User: The target is an antitoxin Xre/MbcA/ParS-like toxin-binding domain-containing protein from Photobacterium.

Target sequence: MAKSLEQANELLRSWGATIAQCNTAFPTTADQIESDTRINTLFSIQESLELLFNDAKQRQGFMTSTHKNMFDNHKPLSLIANGKLDDLIEVQRQIRSLVCI

Starting antibody Fv, with heavy (HC) and light (LC) chains each numbered sequentially: VH: DVQLQESGPSLVKPSQTLSLTCSVTGDPEDNLVASWIRKFPGNRLEYMGYVIPSGTTFYNPSLKSRISITRDTSKNQYYLDLNSVTTEDTATYYCANGFLIYWGQGTLVTVSA VL: DIVLTQSPATLSVTPGNSVSLSCRASQSVEDYLHWYQQKSHESPRLLIKAASKRVSGIPSRFSGSGSGTDFTLSINSVETEDFGMYFCQQLPQRPGTFGGGTKLEIK

Predicted complex (target, then binder):
């Protein structure tokens, strides 16, 4: 199901992203295919987070906290917002591993 | 860091329920996936199941009708109940957390008449 | 069900030599394959996650490779503390399942 950039920004804000982080999560140098990939990856992460946590506040807490082992003392949201596609995909892989899909 | 400690009986009779507790201390952010694993004589490992913060459980199909894993976040504890045990359930039982980075020391449970 | 087959069952090695341990999956697990070490009287320790990512604190002599169905754990220049059991684990089948293990022992 296709999602828009506006919906992706709303999702990022729901995780606790600042406006600046929403902007850097979608680099201006990305073409449409890469931007669609980033959007789809964000919503895939949300699906896994919904399996892990029933409560949106818990999902936000996870995304804004540092994780020593899973994310090498980084916040998942900071990795998503750094503009590197590989880091976004790695966040997806790590969270998906917790739910084994 | 997270520390885990198993507790419960070391001897259980056949047909009874094996009940174990995992007590967790340390960073709650590393306590998301609460798992039970057992090692049989002969060094075979079996992932029994886990519970995640939502309360959703995932059980090994071989144990599905007999296993229950629950958690009490207020006590930083989670629990294993294994019903209707037989001598084939004799094993060392481990609790583990994270991506199975943090493991308890294990507790040997013998099922014997 | 996904079956993980580890070989060899036992591997004898002189310290200083290098070894490779095999794990084969009955169907593709992509790169969702982990490696654990368990020494005598200890709990398992995670060495490698996602086929090739060494966990923080694990010596660089440990490395993992492979994807799909065929995976290898390599230990360059085995040290005396490396002897023990090694297990692979897959994640796509929930909960994850373990291979039967490889015992690494002194020659």
């Amino acid at each position: 199901m296709a999602k828009s950039l506006e919906q992706a920004n709303e999702l990022l804000r729901s995780w606790g992203a600042t406006i600046a982080q929403c902007n850097t999560a979608f680099p201006t140098t990305a073409d449409q295919i890469e931007s669609d990939t980033r959007i789809n990856t964000l919503f895939s992460i949300q699906e896994s987070l919904e399996l892990l946590f029933n409560d949106a506040k818990q999902r936000q807490g996870f995304m804004t906290s540092t994780h020593k082992n899973m994310f090498d003392n980084h916040k998942p949201l900071s990795l998503i917002a750094n503009g590197k596609l590989d880091d976004l995909i790695e966040v997806q892989r790590q969270i998906r591993s917790l739910v084994c899909i | 860091d997270v520390q885990l400690q198993e507790s419960g009986p070391s001897l259980v009779k056949p047909s009874q329920t094996l009940s174990l507790t995992c007590s967790v201390t340390g960073d709650p952010e590393d306590n998301l996936v609460a798992s039970w694993i057992r090692k049989f004589p002969g060094n075979r490992l079996e992932y029994m199941g886990y519970v995640i913060p939502s309360g959703t459980t995932f059980y090994n199909p071989s144990l599905k009708s007999r296993i229950s894993i629950t958690r009490d976040t207020s006590k930083n504890q989670y629990y294993l109940d294994l019903n209707s045990v037989t001598t084939e359930d004799t094993a060392t039982y481990y609790c583990a957390n994270g991506f199975l980075i943090y493991w308890g020391q294990g507790t040997l449970v013998t099922v014997s008449a | 069900d996904i079956v993980l087959t580890q070989s060899p069952a036992t591997l004898s090695v002189t310290p200083g030599n290098s070894v490779s341990l095999s794990c084969r999956a009955s169907q593709s697990v992509e790169d969702y394959l982990h490696w654990y070490q368990q020494k005598s009287h200890e709990s398992p320790r995670l060495l490698i996650k996602a086929a090739s990512k060494r966990v923080s604190g694990i010596p660089s002599r440990f490395s993992g490779s492979g994807s799909g169905t065929d995976f290898t754990l390599s230990i360059n220049s085995v040290e005396t503390e490396d002897f023990g059991m090694y297990f692979c684990q897959q994640l796509p089948q929930r909960p994850g399942t373990f291979g039967g293990g490889t015992k690494l022992e002194i020659k």

All structures and binding outcomes here are computed predictions, not measurements.

The first variant swaps HC Asp30 to Tyr, HC Ile52 to Leu and LC Leu91 to Asn. The old residues respectively graze target Asn69 and pack against target Leu52 and Ser97. What happens?

Model: Predicted binding is essentially unchanged, so the starting design remains the baseline. HC Leu52 also reaches target Leu51 and Val99, LC Asn91 meets target Ile101, and HC Tyr30 still grazes Asn69. Gains and losses may cancel.

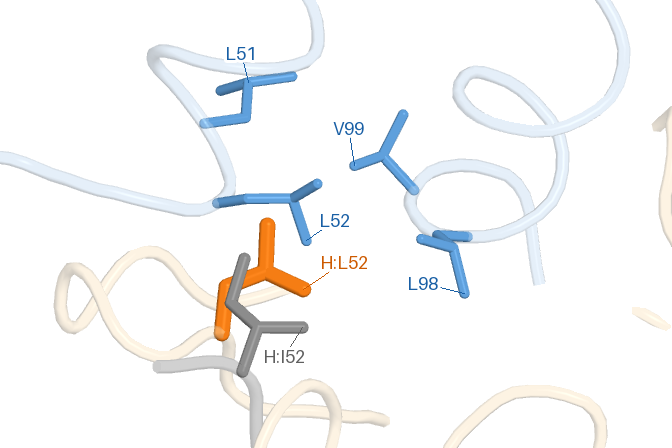
HC Ile52 to Leu beside target Leu51, Leu52, Leu98 and Val99, with the old side chain gray, the new one orange and target residues blue. Each close-up shows one of several predicted models, with close polar atoms joined by dashes; some don't hold up in repeat predictions, and the text doesn't count them.

User: LC Lys49 hydrogen-bonds to the backbone of target Asn69. What about Lys49 to Leu?

Model: It scores far below the baseline, with no reliable placement on the target. Leucine's side chain cannot donate that hydrogen bond, which may explain the drop.

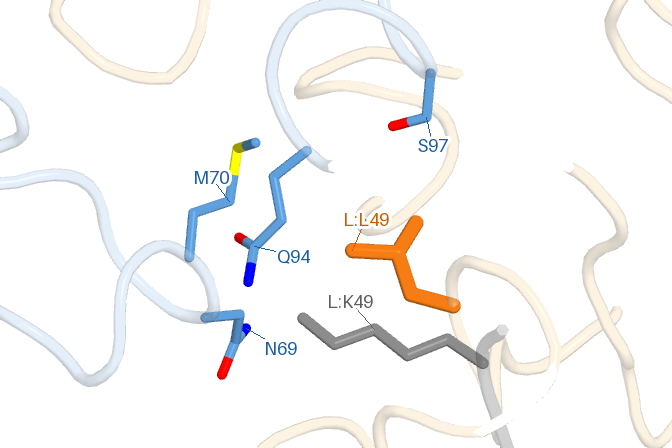
LC Lys49 to Leu near target Asn69, Met70, Gln94 and Ser97.

User: And HC Phe99 to Leu? The ring rests on target Met70, Gln94, Ser97 and Leu98.

Model: Predicted binding is reduced, and the docking becomes uncertain. Leucine is hydrophobic too, but probably covers less of this patch.

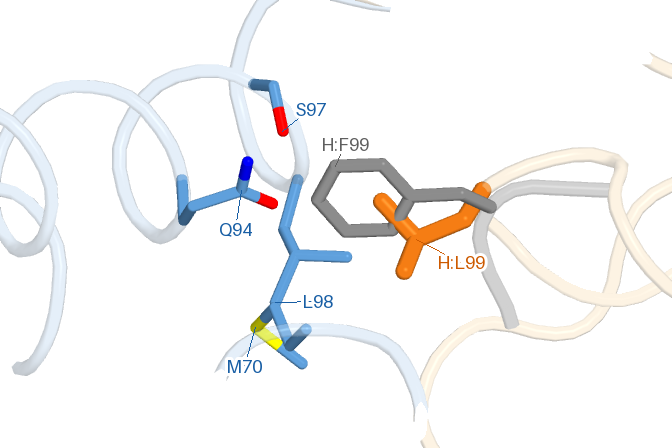
HC Phe99 to Leu with target Met70, Gln94, Ser97 and Leu98.

User: How does HC Asp30 to Tyr fare alone, given that Asp30 only brushes target Asn69?

Model: It scores below the baseline and has no dependable pose. So faint a contact doesn't explain that, especially as the first variant accommodates Tyr30.

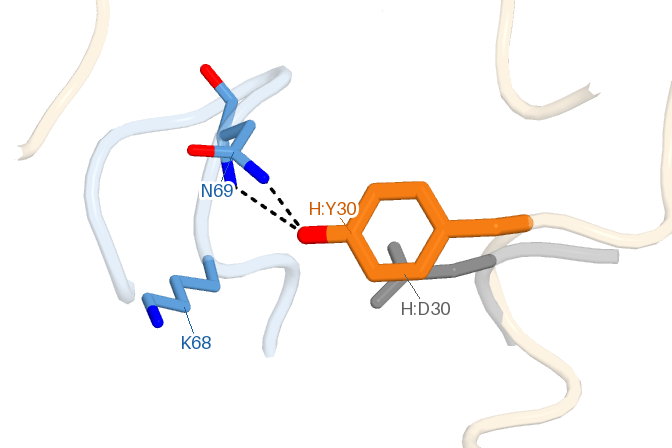
HC Asp30 to Tyr near target Lys68 and Asn69.

User: What about HC Phe99 to Asn, on that patch around target Met70 and Leu98?

Model: Predicted binding is reduced, with no clear binding mode. Since both smaller replacements lose, one greasy and one polar, the broad ring likely matters.

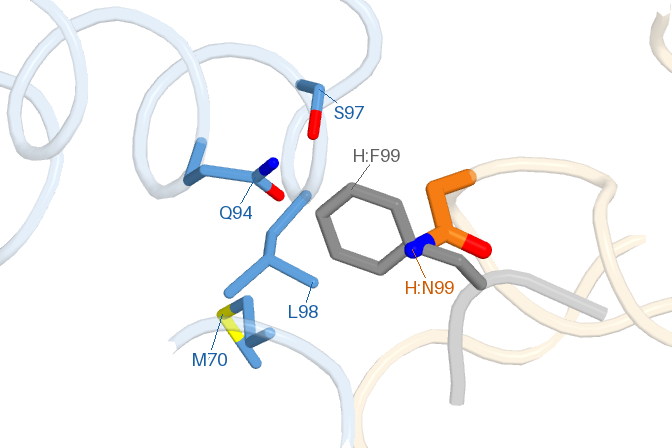
HC Phe99 to Asn with target Met70, Gln94, Ser97 and Leu98.

User: HC Ile101 packs against target Asn69. Suppose we swap Ile101 to Asn?

Model: The variant falls far below the baseline and cannot be placed confidently. That contact hardly accounts for so much; isoleucine may also support its own loop.

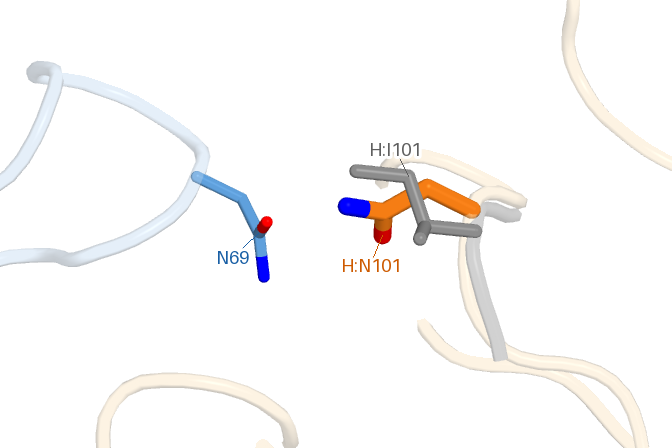
HC Ile101 to Asn near target Asn69, with the variant laid onto the earlier design's pose.

User: Consider HC Ser54 to Ile, HC Thr56 to Phe and LC Leu91 to Phe. Ser54 hydrogen-bonds with target Leu51, Leu52 and Asn54 and rests on Phe53. Thr56 skims target Leu51, and Leu91 sits against target Ser97.

Model: Predicted binding is sharply reduced, and no trustworthy pose emerges. Losing serine's hydroxyl and adding bulk could disrupt the fit, but no single swap can be blamed.

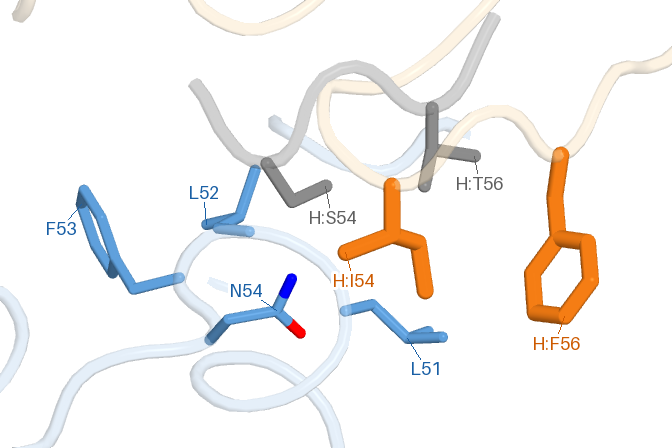
HC Ser54 to Ile and Thr56 to Phe beside target Leu51, Leu52, Phe53 and Asn54.

User: LC Asp31 forms a salt bridge with target Arg93. What does Asp31 to Gln do?

Model: It scores far below the baseline, leaving the arrangement unresolved. Glutamine is polar but neutral, so the negative charge is probably what counts.

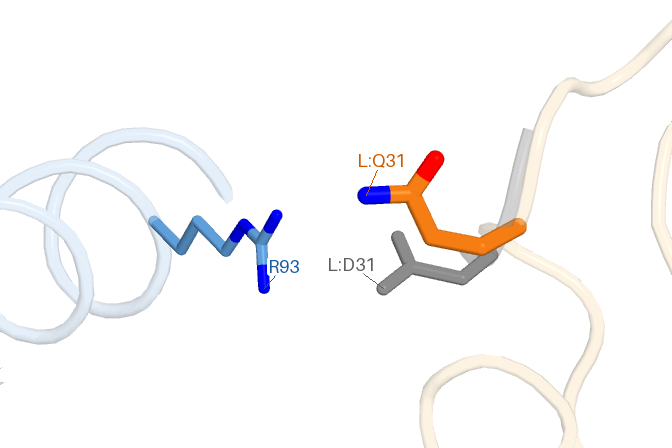
LC Asp31 to Gln with target Arg93.

User: And HC Ile52 to Leu by itself, where isoleucine touches target Leu52?

Model: Predicted binding is improved, making this the new baseline. The leucine covers both target Leu51 and Leu52, so its branching seems to fit better. HC Glu29, Asp30 and Tyr50 gain hydrogen bonds to target His67, Asn69 and the Val99 backbone, respectively. In the first variant, Tyr30 may have masked the benefit.

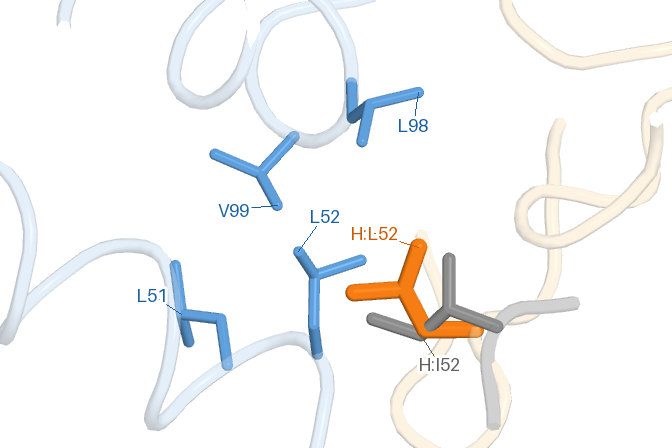
HC Ile52 to Leu among target Leu51, Leu52, Leu98 and Val99.

User: Take HC Thr56 to Arg, HC Gly98 to Gln and LC Leu91 to Asn. Thr56 grazes target Leu51, while Gly98 brushes target Ile101 and Leu91 now packs against it.

Model: This scores above the baseline, and all three swaps carry forward. Arg56 lies along target Leu51 and hydrogen-bonds to Asn54 and the Glu50 and Leu51 backbones. Gln98 meets target Leu98, while Asn91 only skims Cys100 and Ile101. The longer side chains plausibly outweigh losses such as HC Asp1's salt bridge to target Lys68, though the credit cannot be divided.

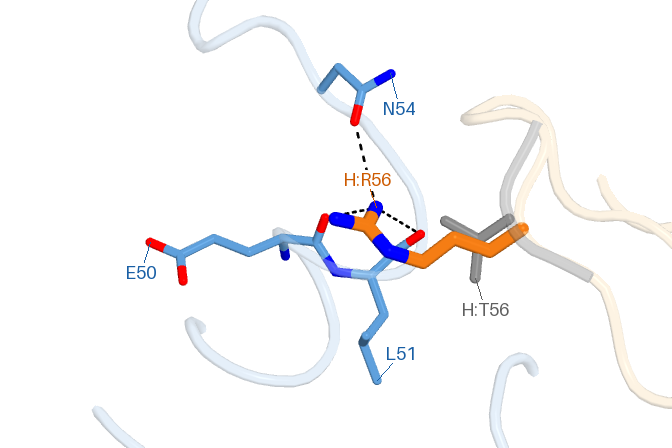
HC Thr56 to Arg with target Glu50, Leu51 and Asn54.

User: LC Pro92 lies lightly against target Ser97 and Cys100. What about Pro92 to Asn?

Model: Predicted binding is improved, and the swap joins the baseline. Asn92's backbone hydrogen-bonds to target Arg96, and LC Tyr32 packs against Arg96 while losing a hydrogen bond to Arg93. Removing proline's ring may let the loop adjust, so the gain need not be specific to asparagine.

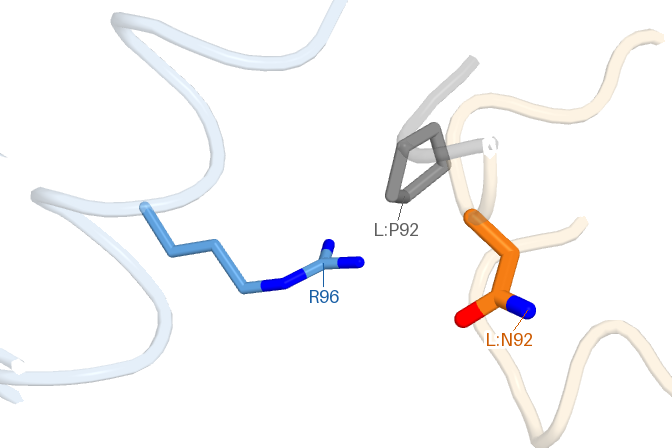
LC Pro92 to Asn near target Arg96, with the old binder laid onto the new pose.

User: What of HC Pro53 to Gln, HC Ile101 to Asp and LC Arg94 to Pro? Pro53 rests on target Leu52 and Phe53, and HC Ile101 now lacks a stable contact. Arg94 touches target Cys100 and hydrogen-bonds to the Val99 backbone.

Model: Together they score far below the baseline. Gln53 keeps only Phe53, Pro94 keeps only Cys100, and Asp101 gains nothing. HC Tyr50 also stops packing on target Val99. The lost packing and hydrogen bond may both contribute.

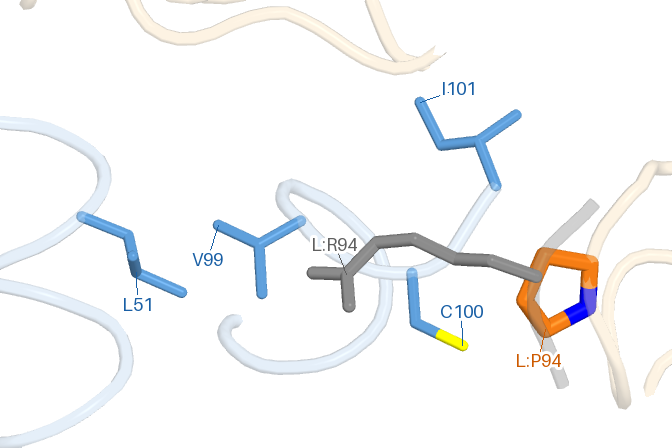
LC Arg94 to Pro near target Leu51, Val99, Cys100 and Ile101.

User: How about HC Glu29 to Asp, Tyr50 to Ile and Arg56 to Ser? Glu29 touches target His67 and bonds to the Lys68 backbone. Tyr50 covers target Val99 and Ile101, bonding to Val99's backbone. Arg56 holds target Glu50, Leu51 and Asn54.

Model: Predicted binding is greatly reduced. Asp29 has no lasting contact, Ile50 retains only target Ile101, and Ser56 merely grazes Leu51. All are shorter, so lost reach is a likely shared cause.

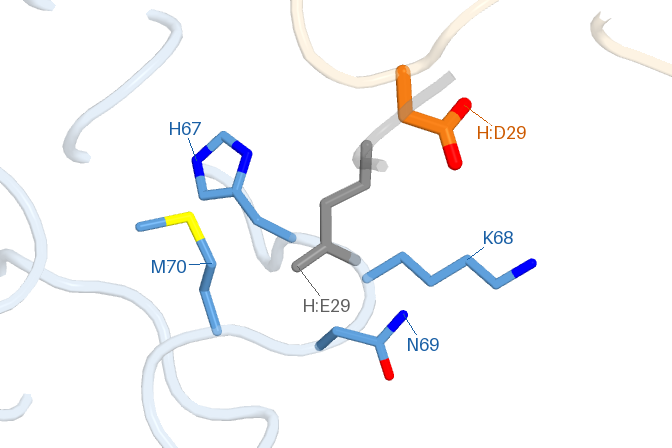
HC Glu29 to Asp near target His67, Lys68, Asn69 and Met70.

User: HC Leu32 sits against target Phe62. And Leu32 to Pro?

Model: It scores below the baseline. Proline loses that contact and may reshape the loop, since HC Glu29 stops packing on target His67. New contacts from HC Asp1 and Asp30 to target Lys68 apparently don't compensate.

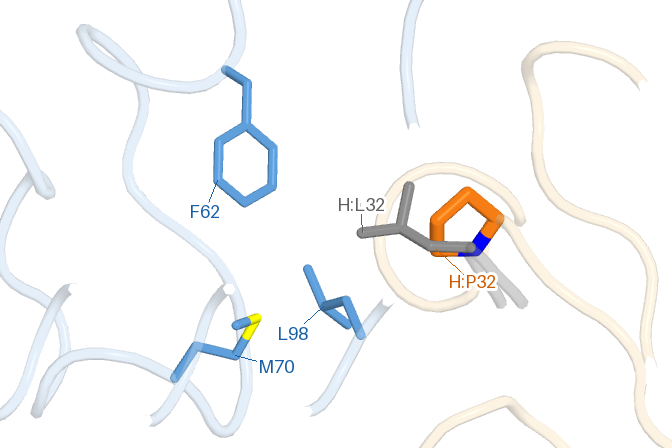
HC Leu32 to Pro near target Phe62, Met70 and Leu98.

User: What about HC Ser54 to Arg? Serine still engages target Leu51 through Asn54, largely by hydrogen bonds.

Model: Predicted binding is much reduced. Arginine bonds to target Asn54 and the Glu50 backbone, but the Leu51 and Leu52 bonds disappear, as does HC Arg56's bond to Glu50. As with isoleucine, the site probably lacks room.

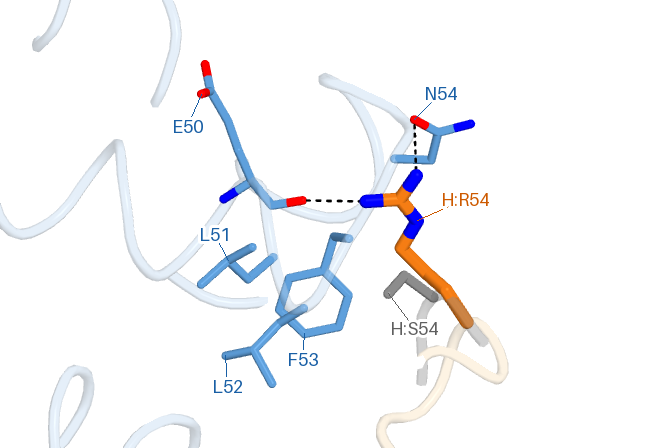
HC Ser54 to Arg with target Glu50, Leu51, Leu52, Phe53 and Asn54.

User: And HC Ser35 to Trp, HC Pro53 to Met and LC Tyr32 to Met? Ser35 grazes target Ile101, Pro53 contacts target Leu52 and Phe53, and Tyr32 lies against target Arg93 and Arg96.

Model: The combination scores far below the baseline. Trp35 packs on target Ile101, but Met53 loses Leu52 and Met32 only skims Arg93 and Ser97. HC Tyr50 and Leu52 stop packing on target Val99. Crowding or the missing tyrosine ring could be responsible.

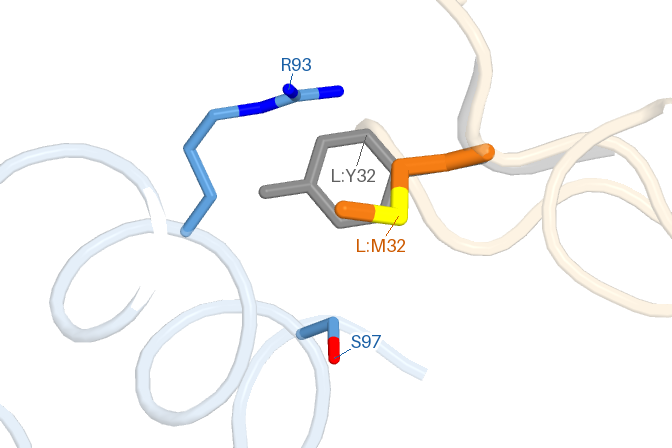
LC Tyr32 to Met near target Arg93 and Ser97, with the old binder laid onto the new pose.

User: Which design is best overall?

Model: The one combining HC Ile52 to Leu, Thr56 to Arg and Gly98 to Gln with LC Leu91 to Asn and Pro92 to Asn. It scores far above the start, with a confidently predicted interface.

Its sequence: VH: DVQLQESGPSLVKPSQTLSLTCSVTGDPEDNLVASWIRKFPGNRLEYMGYVLPSGRTFYNPSLKSRISITRDTSKNQYYLDLNSVTTEDTATYYCANQFLIYWGQGTLVTVSA VL: DIVLTQSPATLSVTPGNSVSLSCRASQSVEDYLHWYQQKSHESPRLLIKAASKRVSGIPSRFSGSGSGTDFTLSINSVETEDFGMYFCQQNNQRPGTFGGGTKLEIK

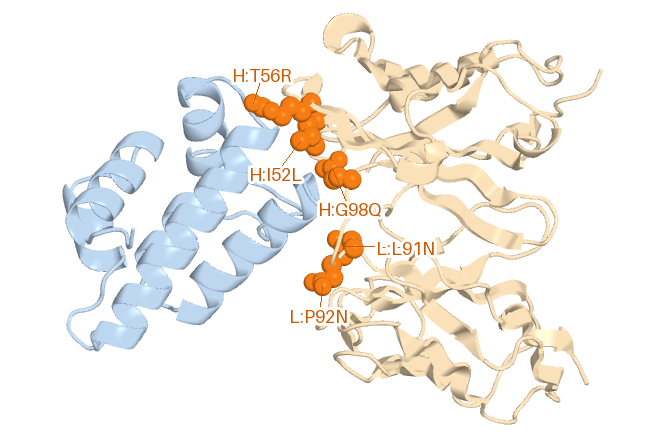
The whole final complex, with the target pale blue, the binder pale orange and side chains that differ from the start as orange spheres.

User: What does this target want from a binder?

Model: The predictions favor hydrophobic packing edged by hydrogen bonds: leucine at HC 52 against target Leu51, Leu52 and Val99, leucine at HC 32 against Phe62, and a broad ring at HC 99 over Met70 and Leu98. They favor small serine at HC 54 along the target backbone, an acid at LC 31 facing Arg93, and asparagine over proline at LC 92.

Combined swaps lend weaker support to long hydrogen-bonding side chains at HC Glu29, Tyr50, Arg56, Gln98 and LC Arg94, and to rings at HC Pro53 and LC Tyr32.

The predictions argue against bulk at HC 54, shrinking HC Phe99, neutralizing LC Asp31, proline at HC 32 and tyrosine at HC 30. They also disfavor leucine for LC Lys49 and polar replacements for HC Ile101, although neither position holds a steady target contact in the final model.